The surface covered by the binder belonged to a STAS domain-containing protein. It was built from helices and neighbouring loops, with leucine, valine, alanine and threonine side chains lying among acidic residues and arginines.

Target sequence: MRISHEDHGVTSLVALAGDFLEESCEVFKKTVSERFESGIRNIVLDMTGVAVIDSVGLESLLWVNDESTRNSGRFKMVGIGGNVSEALNVTRLVRRFDLEESVESAARSLR

Starting sequence of the 64-residue minibinder: HTTLDELLEQFKEAKEEIDEVIREILEPGERKGASEDDIIKIIIRETKPFFKFFVVIIRRYRRR

The two are predicted to dock like this:
Amino acid sequence: MRISHEDHGVTSLVALAGDFLEESCEVFKKTVSERFESGIRNIVLDMTGVAVIDSVGLESLLWVNDESTRNSGRFKMVGIGGNVSEALNVTRLVRRFDLEESVESAARSLR
Amino acid sequence: HTTLDELLEQFKEAKEEIDEVIREILEPGERKGASEDDIIKIIIRETKPFFKFFVVIIRRYRRR
């Protein structure tokens, strides 16, 4: 899985591409932790490029959600569809996360 | 070909089965003293076998 980020003020736009599975989760958590350490408070996670997620991937998303709250910030996800949407529905986690239809929508909601 | 169709049918059945397990976890009487976070952890734990199957199905579908 590839991870990139682009910072704007205290918000980081983090983009993922590939399979969000157990073996990717340590790098993902490290990347997010480094964003928080740099002064970021809000994470907008773009999952458009994510083909599939497993249970460890879902736990990592829950972790980011909790860490963002602990840092007095927000966690938003965009690009949720296909197999990722199915994973969230099966686990009843859709409403646990703050889902937006686009990066623009997410950015607007963070003002 | 035929194998993918059989796997998709098995996947449908697995979804129905895990759906019933989750309904039991969410029954009102089962939540006494448990936080929402504790319930979510149980759901994640109980769905792990489904996700192992889910990943296999998705990868085989992509090979077509």

All structures and binding effects described here came from computation, not measurement.

The binder's second helix made most of the contacts, running from the target's Leu93 and Arg96, past Thr91 and Leu58, to Val52 and Asp19. Its first helix met the target's Glu86, Val90 and Arg92. Each candidate was made from the best design so far, called the template.

The first candidate carried I40E, at a second-helix isoleucine that rested against the target's Leu93 and Arg96. The mutation was expected to weaken binding greatly. No reliable bound arrangement emerged. Although glutamate can pair with arginine, the cost of placing a charge against leucine probably outweighed any attraction.

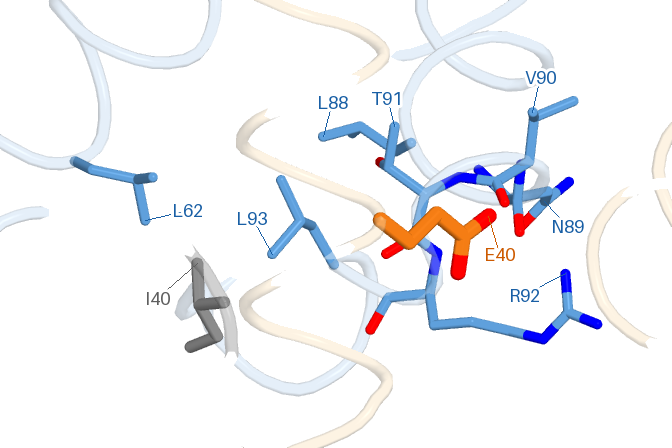
I40E overlaid on the template's pose near target Thr91, Arg92 and Leu93, with the old side chain gray, the new one orange and target residues blue. Only one of the repeated predictions is pictured each time, with dashes for its possible hydrogen bonds; the text follows the consensus of the predictions, so the two can differ.

The next candidate combined D19S, F51L, F54K and R59Q. Binder Asp19 had formed a salt bridge with target Arg92, and binder Arg59 with the target's own Asp19. Phe51 had covered target Asp54, Ser55, Leu58, Ala87 and Thr91, while Phe54 lay on target Val52, Asn83 and Glu86. Benchmarked against the template, this variant ranked higher for predicted binding and replaced it.

The new Lys54 hydrogen-bonded to target Asn83 and formed a salt bridge with Glu86. Leu51 retained target Asp54, Ser55 and Ala87, whereas Ser19 and Gln59 only grazed the surface. Lysine's polar contacts may have offset the lost salt bridges, but this comparison could not separate the four mutations.

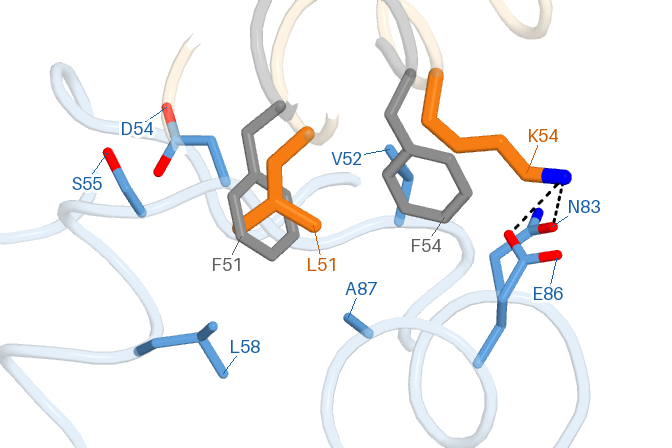
F51L and F54K beside target Asp54, Ser55, Asn83, Glu86 and Ala87.

I40D, F50L, I58Y and Q59Y were then made together. In the binder, Ile40 had touched target Leu93 and Arg96, Phe50 target Val90, and Ile58 target Asn83, while Gln59 brushed target Leu21. In simulations of the complex, the candidate was predicted to bind far less favorably than the template. Its placement was uncertain. As with I40E, an acid beside the target's leucine was a likely cause, though the other mutations could have contributed.

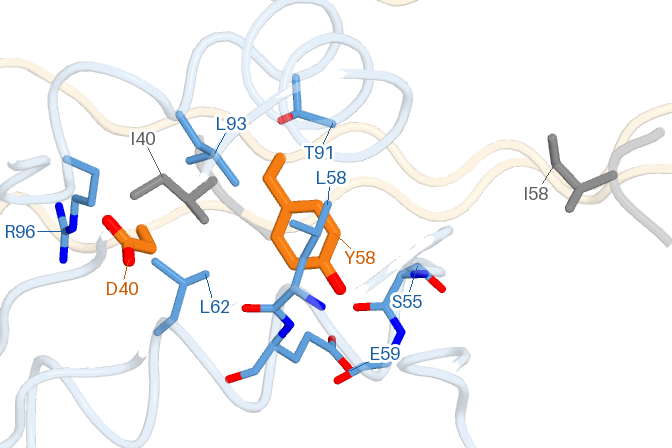
I58Y and I40D overlaid on the template's pose, with target Leu58, Leu62, Leu93 and Arg96.

I44L and K48A altered successive turns of the second helix, where Ile44 had met target Glu59 and Lys48 had leaned on target Ser55. In this model, the pair appeared to leave the binder better at binding, and both were carried forward. Leu44 reached target Leu58 as well as Glu59, and Ala48 scarcely met Ser55. Binder Val55 gained contact with target Val52, while binder Ile18 left target Val90. A better nonpolar fit was plausible, although neither mutation was tested alone.

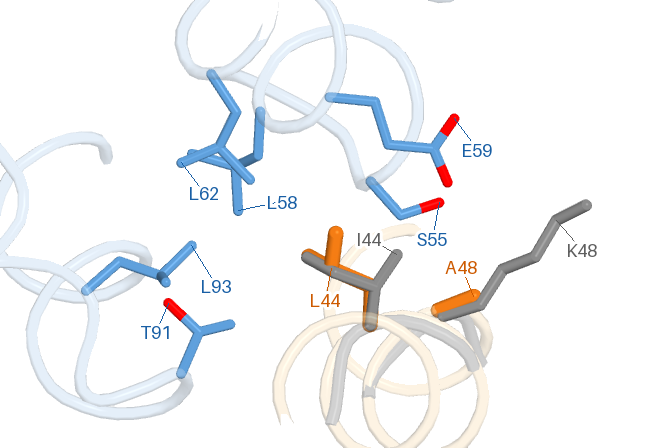
I44L and K48A beside target Ser55, Leu58 and Glu59.

Another candidate brought together E36R, L44N, A48N and L51D. Binder Glu36 had paired with target Arg96, and Leu44, Ala48 and Leu51 had faced the target patch of Asp54, Ser55, Leu58, Glu59 and Ala87. The set was expected to weaken binding severely. No dependable complex was obtained. Repulsion from target Arg96 and Asp54, or the loss of leucine packing, could each have been responsible.

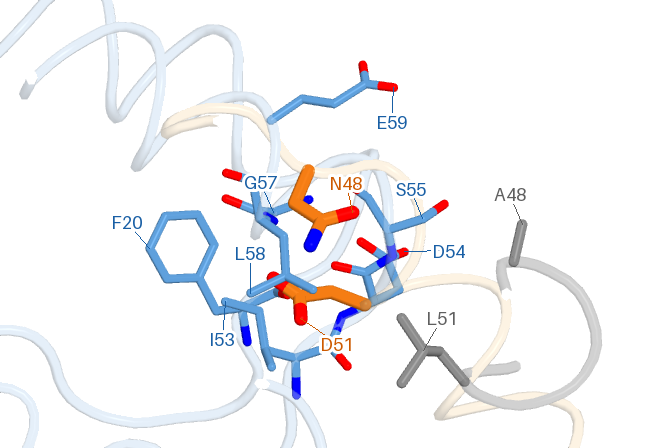
L51D and A48N overlaid on the template's pose near target Asp54, Ser55 and Leu58.

K54F restored the original phenylalanine in place of the lysine that engaged target Asn83 and Glu86. Against the template, this candidate ranked far lower for predicted binding. It could not be positioned with confidence. Phenylalanine offers neither a charge nor a side-chain hydrogen-bond donor, so the result suggested that the lysine's polar contacts mattered.

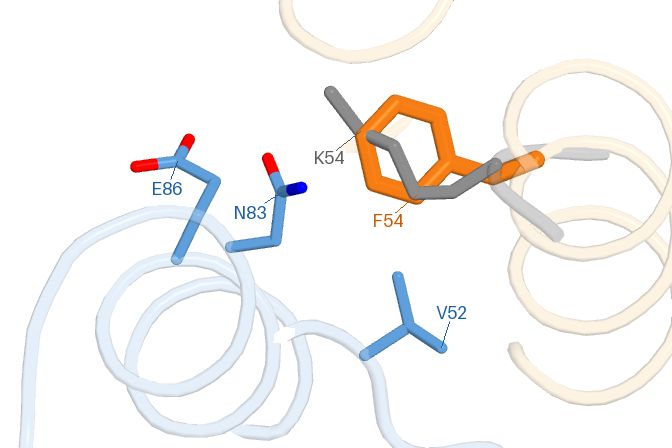
K54F beside target Val52, Asn83 and Glu86.

I43L moved a methyl branch in a second-helix residue that sat against target Thr91. In simulations, the variant's computed binding was much less favorable than the template's. No trustworthy contacts were available to explain so large an effect. Isoleucine branches closer to the backbone than leucine does, and that shape may have suited either the threonine or the binder's own core.

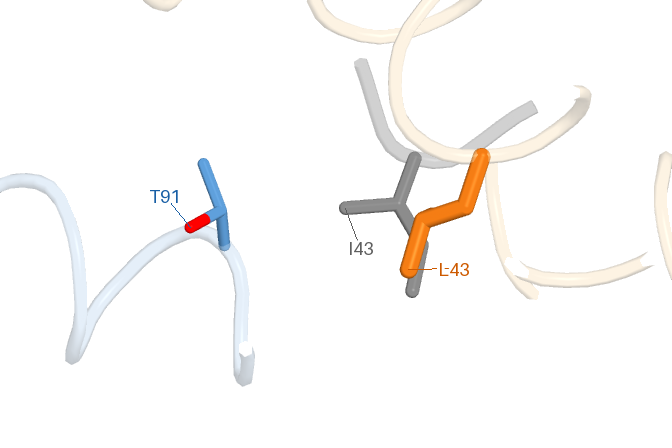
I43L beside target Thr91.

E36W put tryptophan in place of the binder glutamate paired with target Arg96. In this model, it appeared to leave the binder far worse at binding. The bound geometry was unresolved. An aromatic ring can stack on arginine, but here it seemed a poor substitute for an opposite charge.

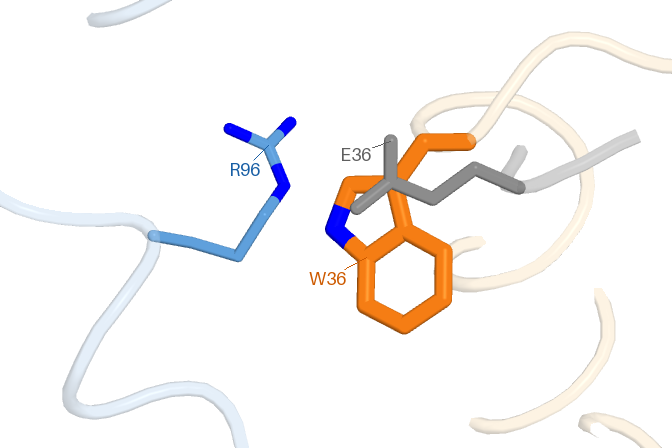
E36W beside target Arg96.

I39T changed a second-helix residue that had no lasting contact with the target. It was expected to leave binding about as it was, and the template was retained. Threonine made no lasting contact either, which probably explained the tolerance.

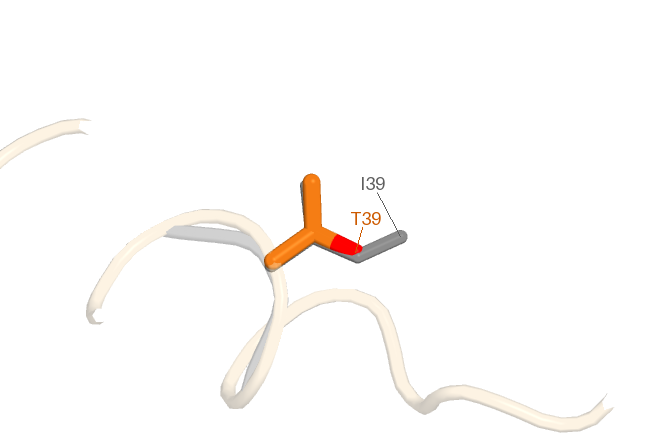
I39T, with no target residue near enough to be drawn.

F50Y added a hydroxyl to the binder ring resting on target Val90. Compared with the template, the candidate ranked lower for predicted binding. Tyr50 kept that contact and hydrogen-bonded to target Glu86, and binder Lys54 and Ile58 gained contacts with target Asn83. Binder Phe11, however, lost its contact with Glu86. The new hydrogen bond may not have repaid that loss and the cost of stripping water from the hydroxyl.

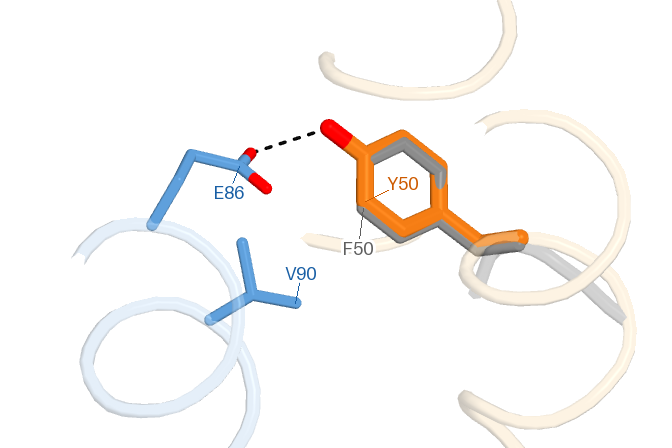
F50Y beside target Glu86 and Val90.

E36F, I40V, I43L and A48T followed as a group. The old side chains had, respectively, paired with target Arg96, lain against Leu93 and Arg96, touched Thr91 and skimmed Ser55. In simulations of the complex, this candidate was predicted to bind far less favorably than the template. It took up no well-defined position. I43L had already been damaging alone, as had another aromatic replacement of Glu36, so both were suspects.

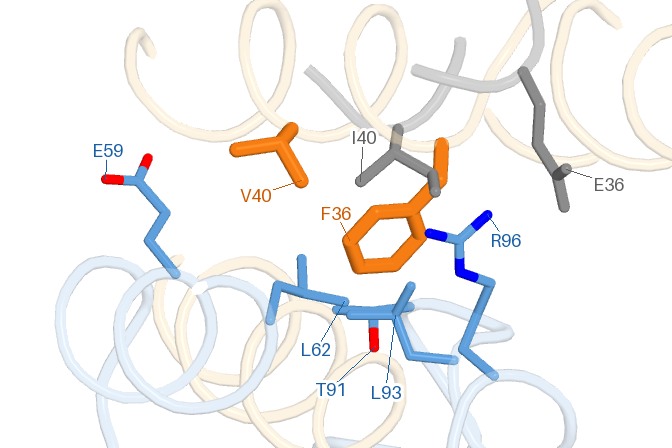
E36F and I40V overlaid on the template's pose near target Leu62, Leu93 and Arg96.

S19N was paired with I43L, at binder positions that lightly touched target Arg92 and rested on target Thr91, respectively. The modelled binder appeared much worse at binding. Its contacts could not be assigned reliably. Leucine at position 43 could have accounted for the result, and asparagine evidently did not rescue it.

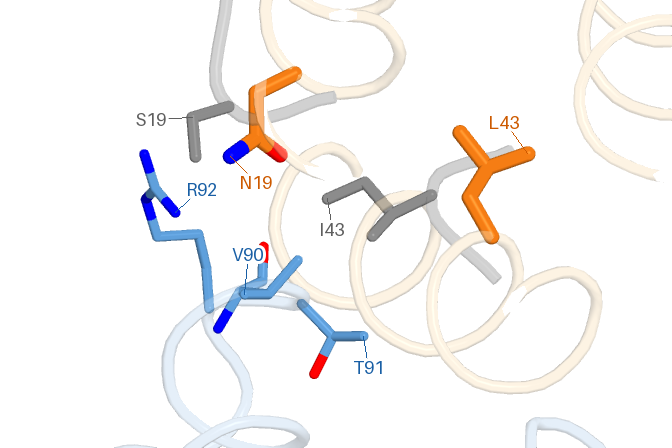
I43L and S19N overlaid on the template's pose near target Val90, Thr91 and Arg92.

I40Q and I43S replaced the isoleucines covering target Leu93, Arg96 and Thr91 with neutral polar residues. Together they were expected to weaken binding sharply. No convincing arrangement was found. Since neither introduced a charge, the loss of nonpolar packing seemed sufficient to disrupt this region.

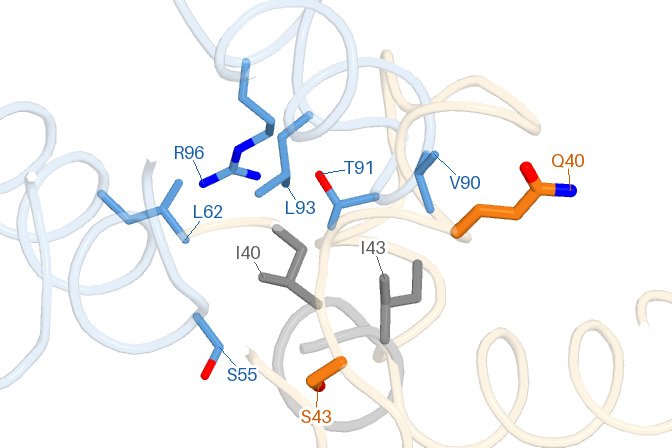
I40Q and I43S overlaid on the template's pose near target Thr91, Leu93 and Arg96.

In the first helix, I22W enlarged a side chain that lay against target Arg92. Benchmarked against the template, the variant ranked far lower for predicted binding. Trp22 still touched the arginine, and binder Ile58 gained target Val52 and Asn83. However, binder Leu26 left Arg92, Lys15 stopped packing against target Glu86, and Asp37 lost its salt bridge to target Arg96. Such scattered changes suggested that the bulky ring had shifted the binder's seating.

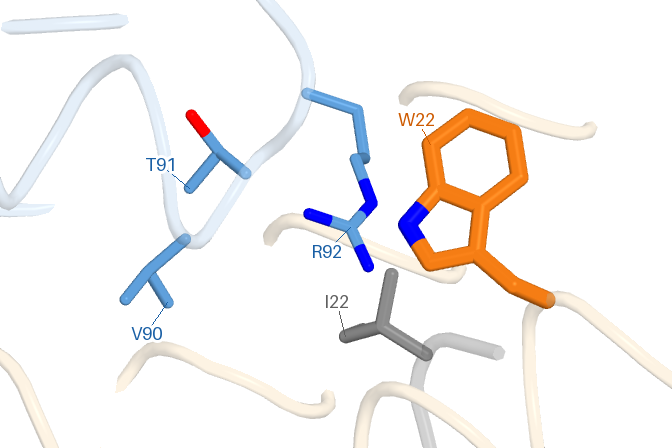
I22W beside target Val90, Thr91 and Arg92.

R23D reversed the charge of a first-helix residue that had no steady target contact in the template, though it had lain near target Arg92 in the starting design. In simulations, the candidate was predicted to bind more favorably, and it became the template. Asp23 formed a salt bridge with Arg92, and binder Ser19 gained a backbone hydrogen bond to the same residue, while binder Asp37 lost its bridge to target Arg96. Turning a like charge into a partner for Arg92 was the likely benefit.

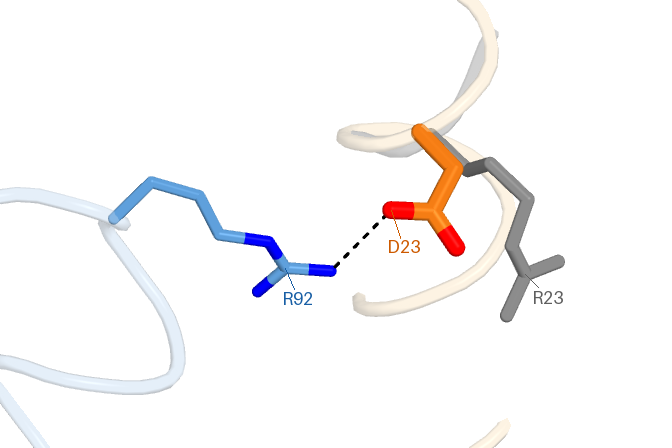
R23D beside target Arg92.

K54F was tried on this new template, where the lysine touched target Val52, hydrogen-bonded to Asn83 and paired with Glu86. In this model, the mutation appeared to leave the binder worse at binding. Phe54 lay against Asn83 and Glu86 without the polar bonds. Binder Ile58 gained contact with Asn83, and binder Phe11 parted from Glu86. In both templates tested, this polar site seemed to prefer a complementary charge to an aromatic surface.

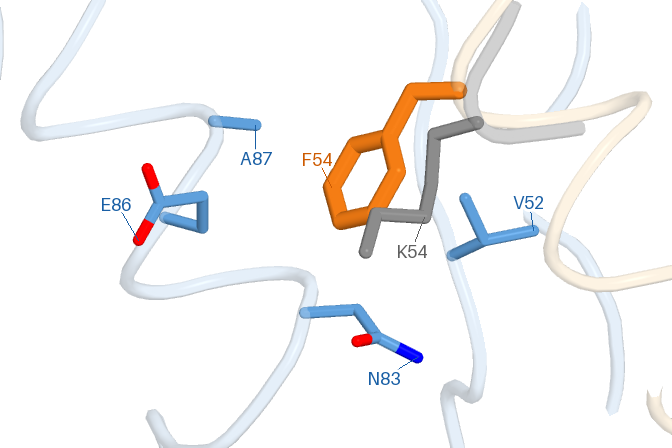
K54F beside target Val52, Asn83, Glu86 and Ala87.

F11L, I40V, F50Y and R62H spanned both helices. Phe11 had touched target Glu86, Ile40 target Leu93 and Arg96, and Phe50 target Val90, while Arg62 paired with target Asp19. The combination was expected to weaken binding. Val40 preserved the isoleucine's partners and Tyr50 again bonded to Glu86, but Leu11 and His62 made no steady contact. Those losses may have contributed, along with a tyrosine already disfavored on its own.

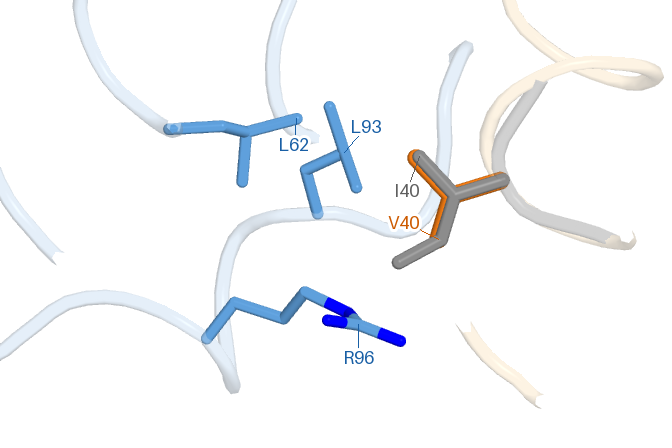
I40V beside target Leu62, Leu93 and Arg96.

D37R reversed a second-helix charge that by then only brushed target Arg96. Set against the template, the candidate ranked about equally for predicted binding and was not adopted. Arg37 merely grazed target Asp66, so neither side chain seemed engaged enough to matter.

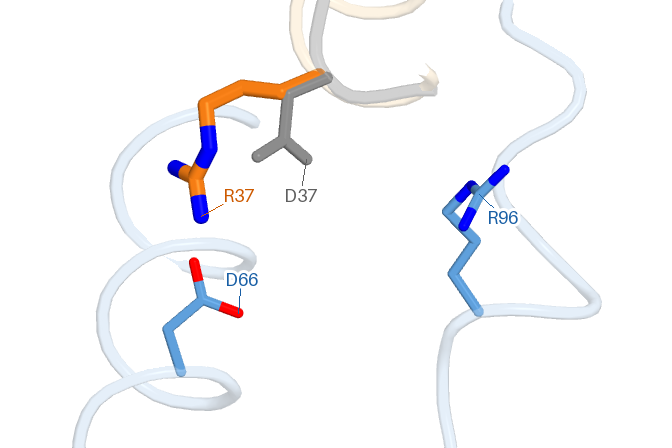
D37R near target Asp66 and Arg96.

I22Q and R62K changed the binder isoleucine lying on target Arg92 and the arginine paired with target Asp19. In simulations of the complex, the variant was predicted to bind far less favorably than the template. No secure placement emerged. Because lysine preserved the positive charge, lost nonpolar packing at position 22 was the likelier cause, although the two effects were not separated.

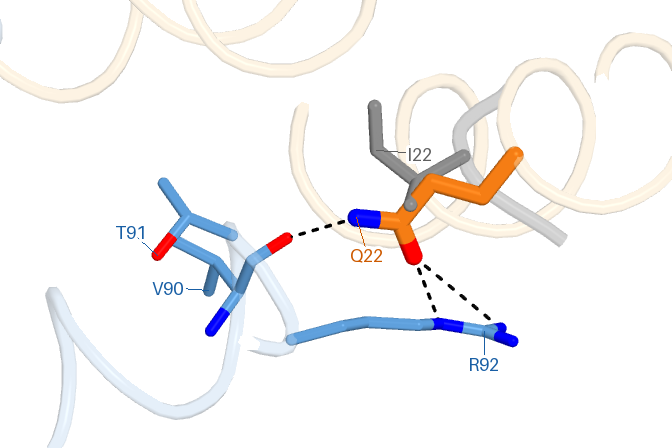
I22Q beside target Val90, Thr91 and Arg92.

The best design overall was the template established by R23D, which also carried D19S, I44L, K48A, F51L, F54K and R59Q. It ranked far above the starting design for predicted binding, and its interface was modelled with confidence.

Final sequence: HTTLDELLEQFKEAKEEISEVIDEILEPGERKGASEDDIIKIILRETAPFLKFKVVIIQRYRRR

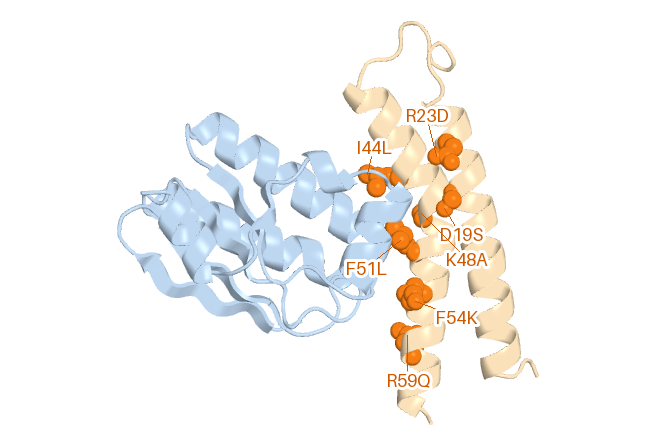
The final complex, with the target pale blue, the binder pale orange and side chains that differ from the start as orange spheres.

For this target, the predictions favored a closely fitted nonpolar face on the binder's second helix. Ile40 lay on target Leu93 and Arg96, Ile43 and Thr47 on target Thr91, and Phe50 on target Val90. Leu44 against target Leu58 and Leu51 against target Ala87 extended that face, though both had arrived alongside other mutations. On the first helix, a medium-sized nonpolar residue, Ile22, appeared to suit target Arg92.

Around that face, the predictions favored complementary charges: Asp23 for target Arg92, Glu36 for target Arg96, and Lys54 for target Glu86, with a hydrogen bond to Asn83. The bridges from Lys15 to target Glu86 and from Arg62 to target Asp19 persisted but were never tested alone. Binder positions 37 and 39 tolerated the mutations tried. The predictions argued against charged or polar residues at binder position 40, even leucine at 43, tyrosine at 50, and aromatic replacements at 22, 36 and 54.